# Reshaping a nanobody against a DUF1540 domain-containing protein

The target is a DUF1540 domain-containing protein: MATLSCGVHSCAHNKEHHCCLESIKVGGSHAETSSQTNCKSFDERDGSMSSMNMEINPNMAIGCSAVNCMYNENQRCVSNYVDIEGQNSCTECSSFVPKGY

The starting nanobody, numbered sequentially along its chain: EVQLVESGGGVVQPGGSLRLSCAASGFTFRISNEYWYRQAAGIERELIASIKYDGRIRYADSVKGRFTISRDNSENTMYLQMNSLRAEDTGLYYCVKKVPLPGGRGYGEAVWGQGTLVTVSS

Predicted structure:
């Protein structure tokens, strides 16, 4: 479980810099930098989509295919805090640190 | 314990320049992501610039070409050079660090400074 902060305000699951999902998946199986990762659980907000009765989930399970991250163990994130950042529907895990760095 | 102190805020005319500093103390790790935020009255906090541990820099569109983030790791200090200031740049400016936890367990909770006020009077 990790405390998730999310700055991707265009995501339908974002509420007050947090995520309302129970878990997320981080992609980037070939990533060597954080910019080569992404949040696979991103869902672009539109005016007709409703996440009604969504509650902030401050702690969640994070699946991660970015196997080059030093915090990846068995395709799960073992970091205590994870930050998802993004702009214009682009997302990344800014907590990614490559093994050997 | 990491502590952050901002300085360099003040009153400046439109078109003027200011340089903000963020001095960190208690810092023992080299892997950190560093940020500048600002908050005007009645508006949500806005991320305006960041510099990542690998040196990658990003700016908000509202400040691109006018603001420059930099850091001096030997002095444990981050800077924000603000040029061509406008009335809409008025606000409280915060520095933020996201710092690795001891023992290689990822990143801890973000550390925030108290803020330094920038006023651009027309």
């Amino acid at each position: 479980m990790a405390t998730l902060s999310c700055g991707v305000h265009s995501c339908a699951h974002n509420k007050e810099h947090h995520c309302c999902l129970e878990s997320i998946k981080v992609g980037g199986s070939h990533a060597e930098t954080s910019s080569q990762t992404n949040c696979k659980s991103f869902d672009e907000r539109d005016g007709s989509m409703s996440s009604m009765n969504m509650e902030i989930n401050p702690n969640m399970a994070i699946g991660c295919s970015a196997v080059n991250c030093m915090y990846n163990e068995n395709q799960r994130c073992v970091s205590n805090y994870v930050d998802i950042e993004g702009q214009n529907s682009c997302t990344e895990c800014s907590s990614f640190v490559p093994k050997g760095y | 314990e990491v502590q952050l102190v901002e300085s360099g805020g003040g009153v400046v005319q439109p078109g003027g320049s200011l340089r903000l500093s963020c001095a960190a103390s208690g810092f023992t790790f080299r892997i950190s992501n560093e940020y500048w935020y600002r908050q005007a009255a009645g508006i949500e906090r806005e991320l305006i610039a960041s510099i990542k541990y690998d040196g990658r820099i990003r700016y908000a569109d509202s400040v691109k070409g006018r603001f420059t983030i930099s850091r001096d790791n030997s002095e444990n200090t981050m800077y924000l050079q603000m040029n061509s200031l406008r009335a809409e740049d008025t606000g409280l400016y915060y520095c933020v660090k996201k710092v690795p936890l001891p023992g290689g367990r990822g990143y801890g909770e973000a550390v925030w400074g108290q803020g330094t006020l920038v006023t651009v009077s027309s």

Nothing here comes from a binding measurement; every structure and outcome is predicted.

## The three binding loops

Do the binder swaps I31Y, Y35H and R56Y favor binding or disfavor it? They are predicted to disfavor it, so the starting design stays as our baseline. In its CDR1 loop, I31 rests against target V97 and Y101, and Y35 hydrogen-bonds to target E85. In CDR2, R56 hydrogen-bonds to target S34 and S35 and forms a salt bridge with E92. Tyrosine cannot replace that charge, a possible cost, but the variant has no reliable pose to check.

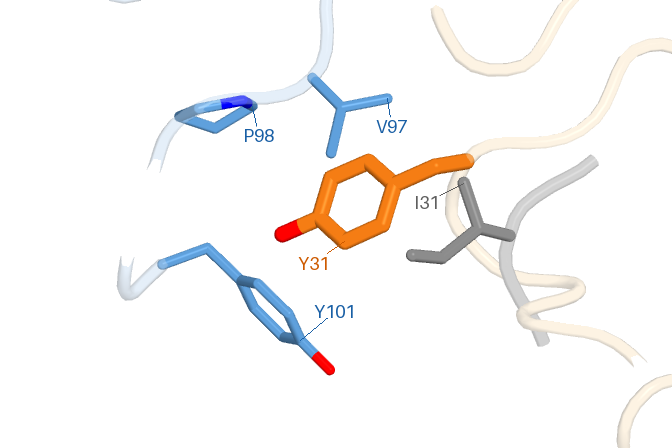
I31Y beside target V97, P98 and Y101, with the old side chain gray, the new one orange and target residues blue. Here and below, any dashes link polar atoms that lie close in one sampled model; only those that persist from model to model count as bonds in the text.

True or false: I31V, Y35G and R105A make a weaker binder. True, by prediction. All three shrink side chains: valine offers less surface to target V97 and Y101, glycine has nothing to reach target E85, and alanine replaces a CDR3 arginine that only brushes the target. The new placement is uncertain, and the baseline stays.

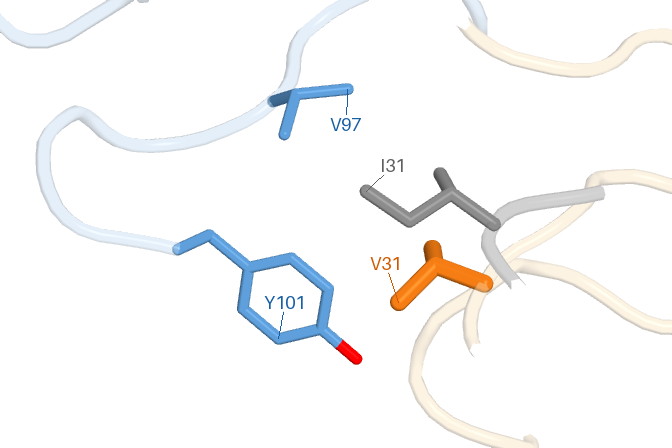
I31V beside target V97 and Y101.

Do G104V and Y107H, both in CDR3, leave binding unchanged? No, predicted binding goes down. Binder G104 only grazes target Y71, while Y107 lies against target Y71, S95 and V97 and uses its backbone to hydrogen-bond with S79 and Y81. With no dependable model of the variant, these contacts cannot tell us which swap hurts.

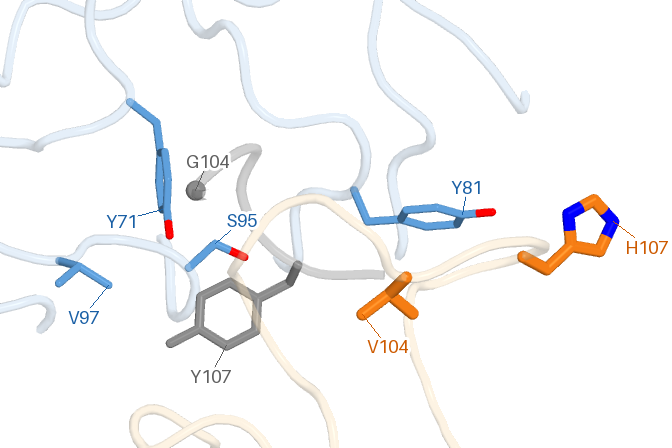
Y107H and G104V laid onto the baseline pose, with target Y71, Y81, S95 and V97.

Should N33Y, Y35F and G106A go forward into affinity maturation? No; they are predicted to undermine binding. Binder N33 hydrogen-bonds to the backbone of target S94, a link a bulky tyrosine may struggle to reproduce. Phenylalanine lacks the hydroxyl that Y35 offers target E85, and G106A adds a methyl near target Y71 and S79. No clear pose emerges to test these ideas.

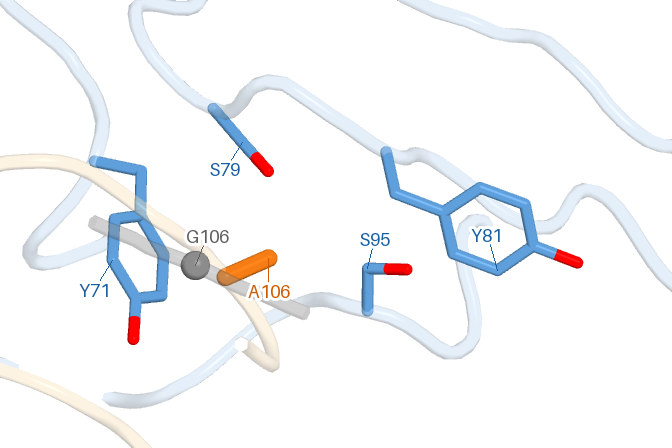
G106A beside target Y71, S79, Y81 and S95.

Does the I31V, Y53M, E109V variant hold the target more tightly? Seemingly not; its modelled grip loosens. Binder I31 and Y53 share the patch formed by target V97 and Y101, and Y53 also hydrogen-bonds to the backbone of target F96. Valine and methionine may cover it less well. However, binder E109 leans on target Y81, so that swap could also contribute.

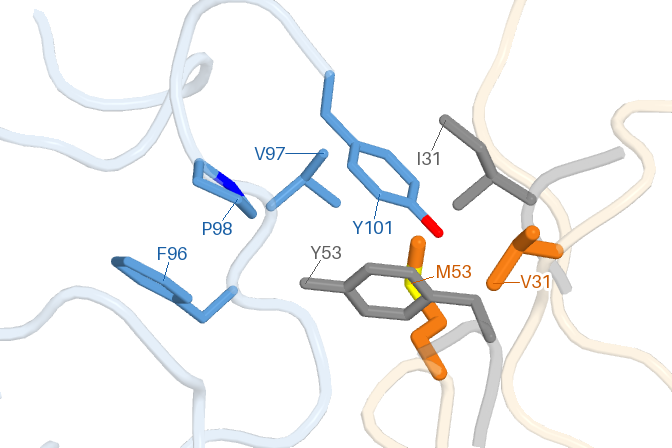
Y53M and I31V beside target F96, V97, P98 and Y101.

Do Y35N, Y53I and K98N help binding or hinder it? The prediction is that they hinder it. Binder K98, in CDR3, forms a salt bridge with target D83 that neutral asparagine cannot make. The other swaps shorten the reach toward target E85 and remove the hydroxyl available to the backbone of target F96. Any of these could matter, and the variant's pose is unresolved.

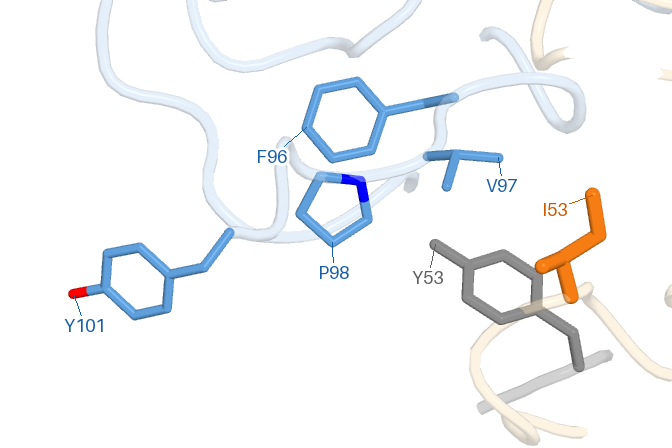
Y53I beside target F96, V97, P98 and Y101.

## CDR2 and the middle of CDR3

True or false: R58Y and G106Y weaken the binder. True, in the computed comparison, still against the starting design. Binder R58 pairs with the negative charge of target E92, while tiny G106 sits at the edge of target Y71 and S79. One tyrosine removes a charge and the other adds bulk, but neither can be placed with confidence.

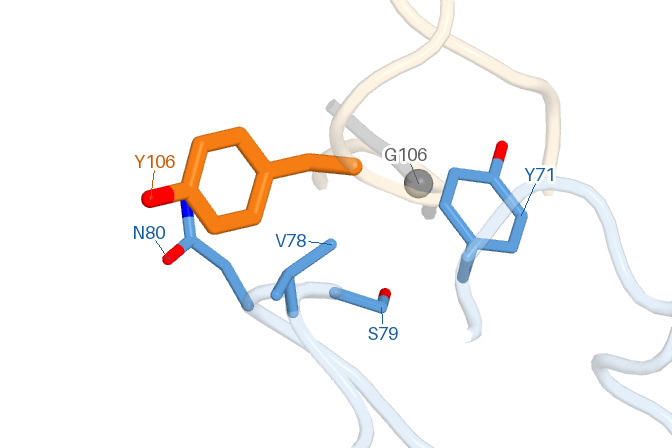
G106Y beside target Y71, V78, S79 and N80.

Is binding unchanged by Y59N, R105G and G106E? No, it is expected to fall. Binder Y59 only skims target Q87, and R105 and G106 make light contact around target Y71 and S79. Such faint contacts do not explain the loss, though moving a glycine and reversing the local charge could alter how CDR3 sits.

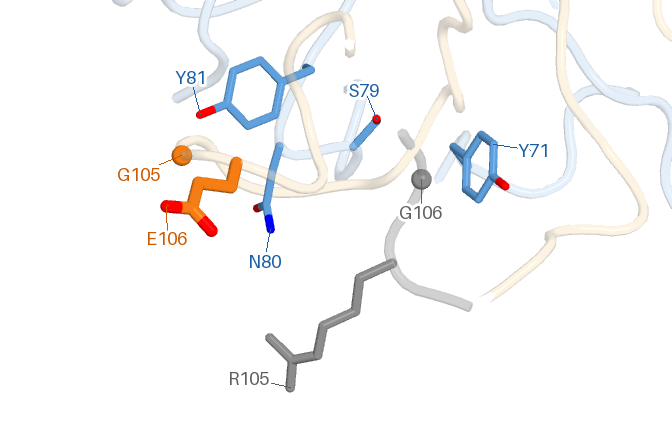
R105G and G106E laid onto the baseline pose, with target Y71, S79, N80 and Y81.

Are R56K and G106S worth carrying forward? No; they seem to reduce predicted binding. Lysine keeps the positive charge but lacks arginine's broad, branched tip, which may be what lets binder R56 engage target S34, S35 and E92 together. That remains an inference, since G106 changes too and the new pose is uncertain.

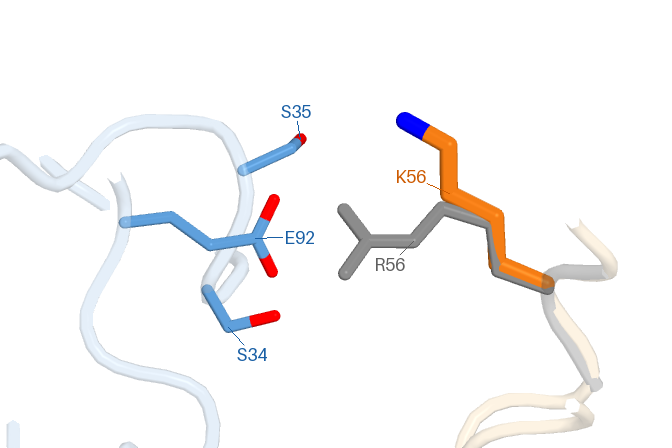
R56K laid onto the baseline pose, with target S34, S35 and E92.

Do Y53E and D54S tighten the hold? Apparently not; the predicted hold slackens. Binder D54 hardly meets target Y101, whereas Y53 sets its ring against target V97 and Y101. A charged glutamate seems a poor match for that largely nonpolar surface, although no trustworthy pose confirms it.

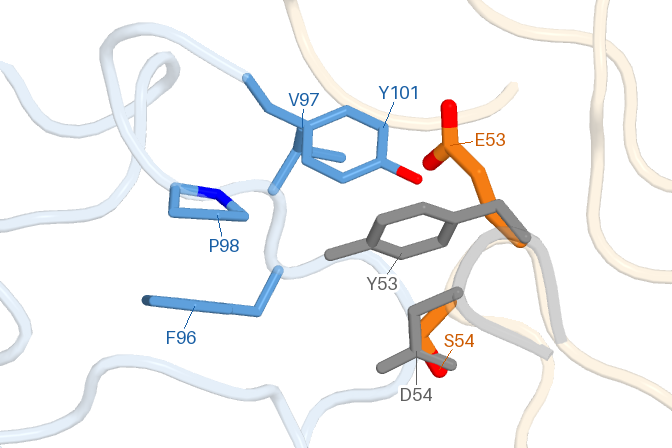
Y53E and D54S laid onto the baseline pose, with target F96, V97, P98 and Y101.

## Around target E85 and Y71

Do Y35R and Y107D work for binding or against it? Against it, the prediction says. Arginine could in principle pair with target E85, but it is longer and more flexible than the tyrosine it replaces. Aspartate puts a charge where a ring meets target Y71, S95 and V97. The variant finds no convincing placement, leaving the cause open.

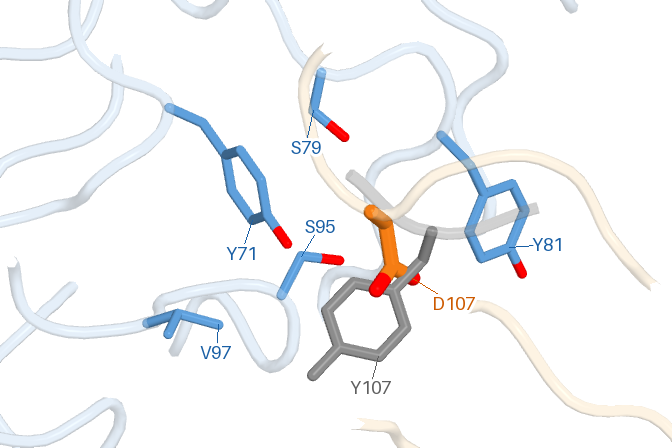
Y107D beside target Y71, S79, Y81, S95 and V97.

True or false: L101M, G106A and Y107N make a weaker binder. False; predicted binding barely shifts, and the baseline stays. Binder L101 rests on target N80, while M101 only grazes N80 and Y71. Neither A106 nor N107 keeps a steady contact, but binder R30 gains a hydrogen bond to the backbone of target Y101. Either that gain compensates, or Y107 matters less than its contacts suggest.

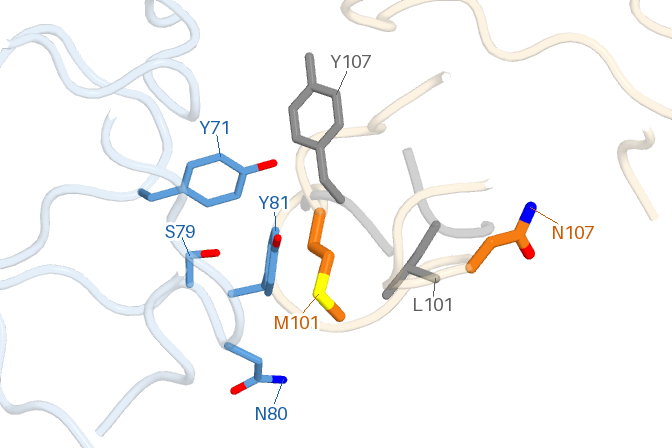
Y107N and L101M, with the old binder laid onto the new pose, beside target Y71, S79, N80 and Y81.

Do Y35F and K52Q leave binding where it is? No, computed binding drops. Both binder positions address target E85, Y35 through a hydrogen bond and K52 through a salt bridge. Removing the hydroxyl and the charge together plausibly leaves this acid short of partners, though the resulting complex is too uncertain to inspect.

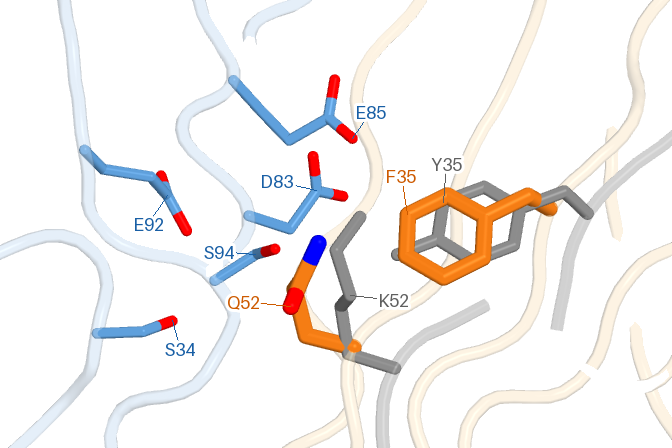
K52Q and Y35F beside target S34, D83, E85, E92 and S94.

## From target E92 to Y81

Should R58N and A110E go into affinity maturation? Yes; they are predicted to boost binding, and this variant becomes the baseline. Binder position 58 gives up its salt bridge with target E92 for a light touch on Q87. E110 just reaches target Y81, where alanine has no steady contact.

Those local changes hardly explain a gain, but the whole pose also shifts. Binder P100 now meets target S95 and hydrogen-bonds through its backbone to Y71, and binder P102 settles against that same tyrosine. Meanwhile, binder Y107 loses its hold on target Y71, S79 and Y81. The benefit may come from this reseating of CDR3, and neither swap can claim it alone.

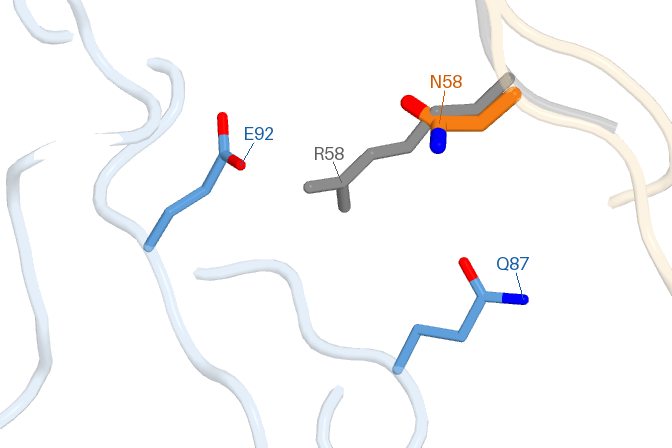
R58N beside target Q87 and E92.

Does adding Y35F, R56P and Y107F give the new baseline a firmer grip? Seemingly not; the modelled grip loosens sharply. Binder Y107 now only brushes target N80, so the other swaps are likelier causes. F35 cannot hydrogen-bond to target E85, and proline cannot reproduce R56's bonds to target S34 and E92. Proline might also distort CDR2, but there is no reliable pose to show it.

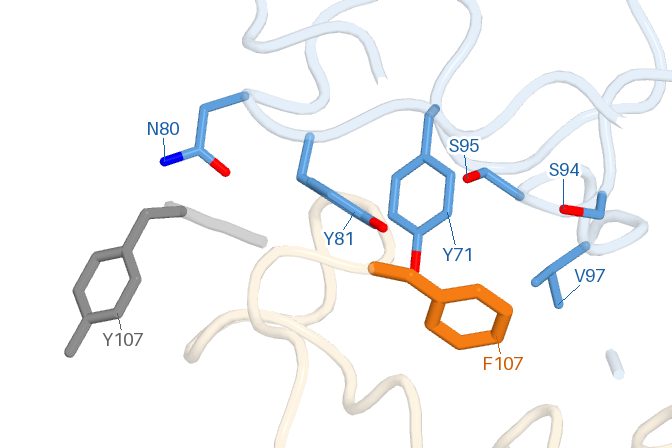
Y107F laid onto the baseline pose, with target Y71, N80, Y81, S94, S95 and V97.

Do Y35H, P100F and G104P favor binding or disfavor it? They strongly favor it in the prediction, and all three join the baseline. Binder H35 keeps the hydrogen bond to target E85 with a smaller ring. P100's contacts with target Y71 and S95 give way to F100 lying against Y81 and S95, an aromatic side chain meeting an aromatic partner. P104 lightly touches target V78, where glycine has no steady contact, and may stiffen the loop.

Elsewhere, binder framework residue R45 meets target H17, the backbone of binder Y59 bonds to target Q87, and binder P102 moves from target Y71 to M70. The credit belongs to the trio. Y35H is also part of the losing first round, a reminder that a combination says little about any one member.

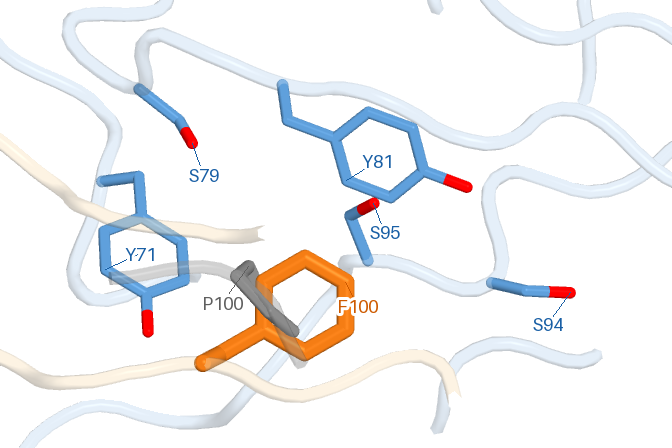
P100F beside target Y71, S79, Y81, S94 and S95.

## The target strand carrying Y81 and E85

True or false: K52N and Y107R weaken this baseline. True, and the predicted loss is large. Binder K52 forms a salt bridge with target E85, whereas the shorter, neutral N52 merely grazes S34 and E92. Position 107 skims target S79 and N80 with either side chain, and binder R45 loses its contact with target H17. The missing salt bridge is the likeliest explanation, although this round does not isolate it.

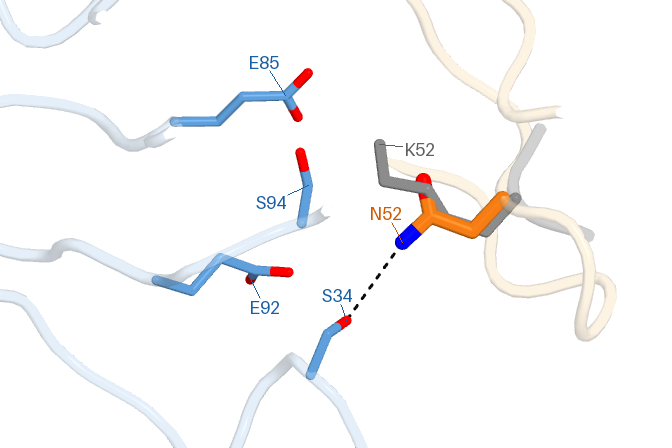
K52N beside target S34, E85, E92 and S94.

Do H35Y, F100P and P104R leave binding unchanged? No, predicted binding falls steeply, so the baseline stands. Two swaps restore starting residues, replacing the histidine bonded to target E85 and the ring against target Y81 and S95. The third puts a flexible, charged arginine in place of the proline near target V78. The variant has no settled pose, but the result supports the value of H35, F100 and P104 as a set.

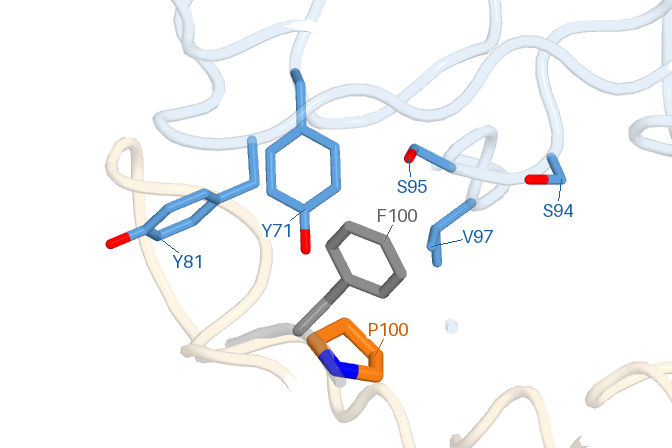
F100P beside target Y71, Y81, S94, S95 and V97.

## The whole interface

The best design carries Y35H, R58N, P100F, G104P and A110E: EVQLVESGGGVVQPGGSLRLSCAASGFTFRISNEHWYRQAAGIERELIASIKYDGRINYADSVKGRFTISRDNSENTMYLQMNSLRAEDTGLYYCVKKVFLPGPRGYGEEVWGQGTLVTVSS

It is predicted to bind far better than the start, with moderate confidence in the modelled interface.

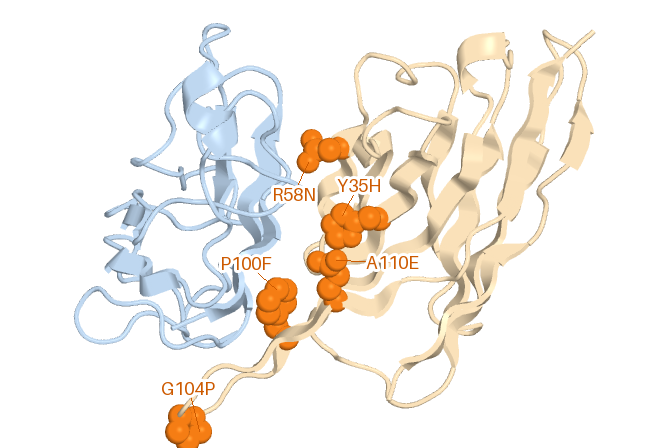
The final complex, with the target pale blue, the binder pale orange and side chains that differ from the start as orange spheres.

The predictions favor a binder that meets the target's acids with well-placed positive charges: K52 for target E85, K98 for target D83 and E85, and R56 for target E92. A hydrogen-bonding side chain at binder position 35, here histidine, adds to the hold on target E85. Not every salt bridge is needed, since binder R58 gives way to asparagine in an improved design.

They also favor nonpolar and aromatic side chains on two patches. Binder I31 and Y53 cover target V97 and Y101, with R30 alongside, while binder F100 covers target Y81 and S95, with E110 hydrogen-bonding to that tyrosine. The binder's small, polar N33 reaches the backbone of target S94. In CDR3, P102 rests on target M70, P104 may help shape the loop, and the backbones of L101, G106 and G108 bond along target Y71, V78 and N80.

The predictions argue against neutralizing binder positions 52, 56 or 98, removing the ring at 53, or leaving position 35 unable to hydrogen-bond. Because every round changes several residues, these preferences are inferences, and the best-supported choice is to keep the favorable sets intact: N58 with E110, and H35 with F100 and P104.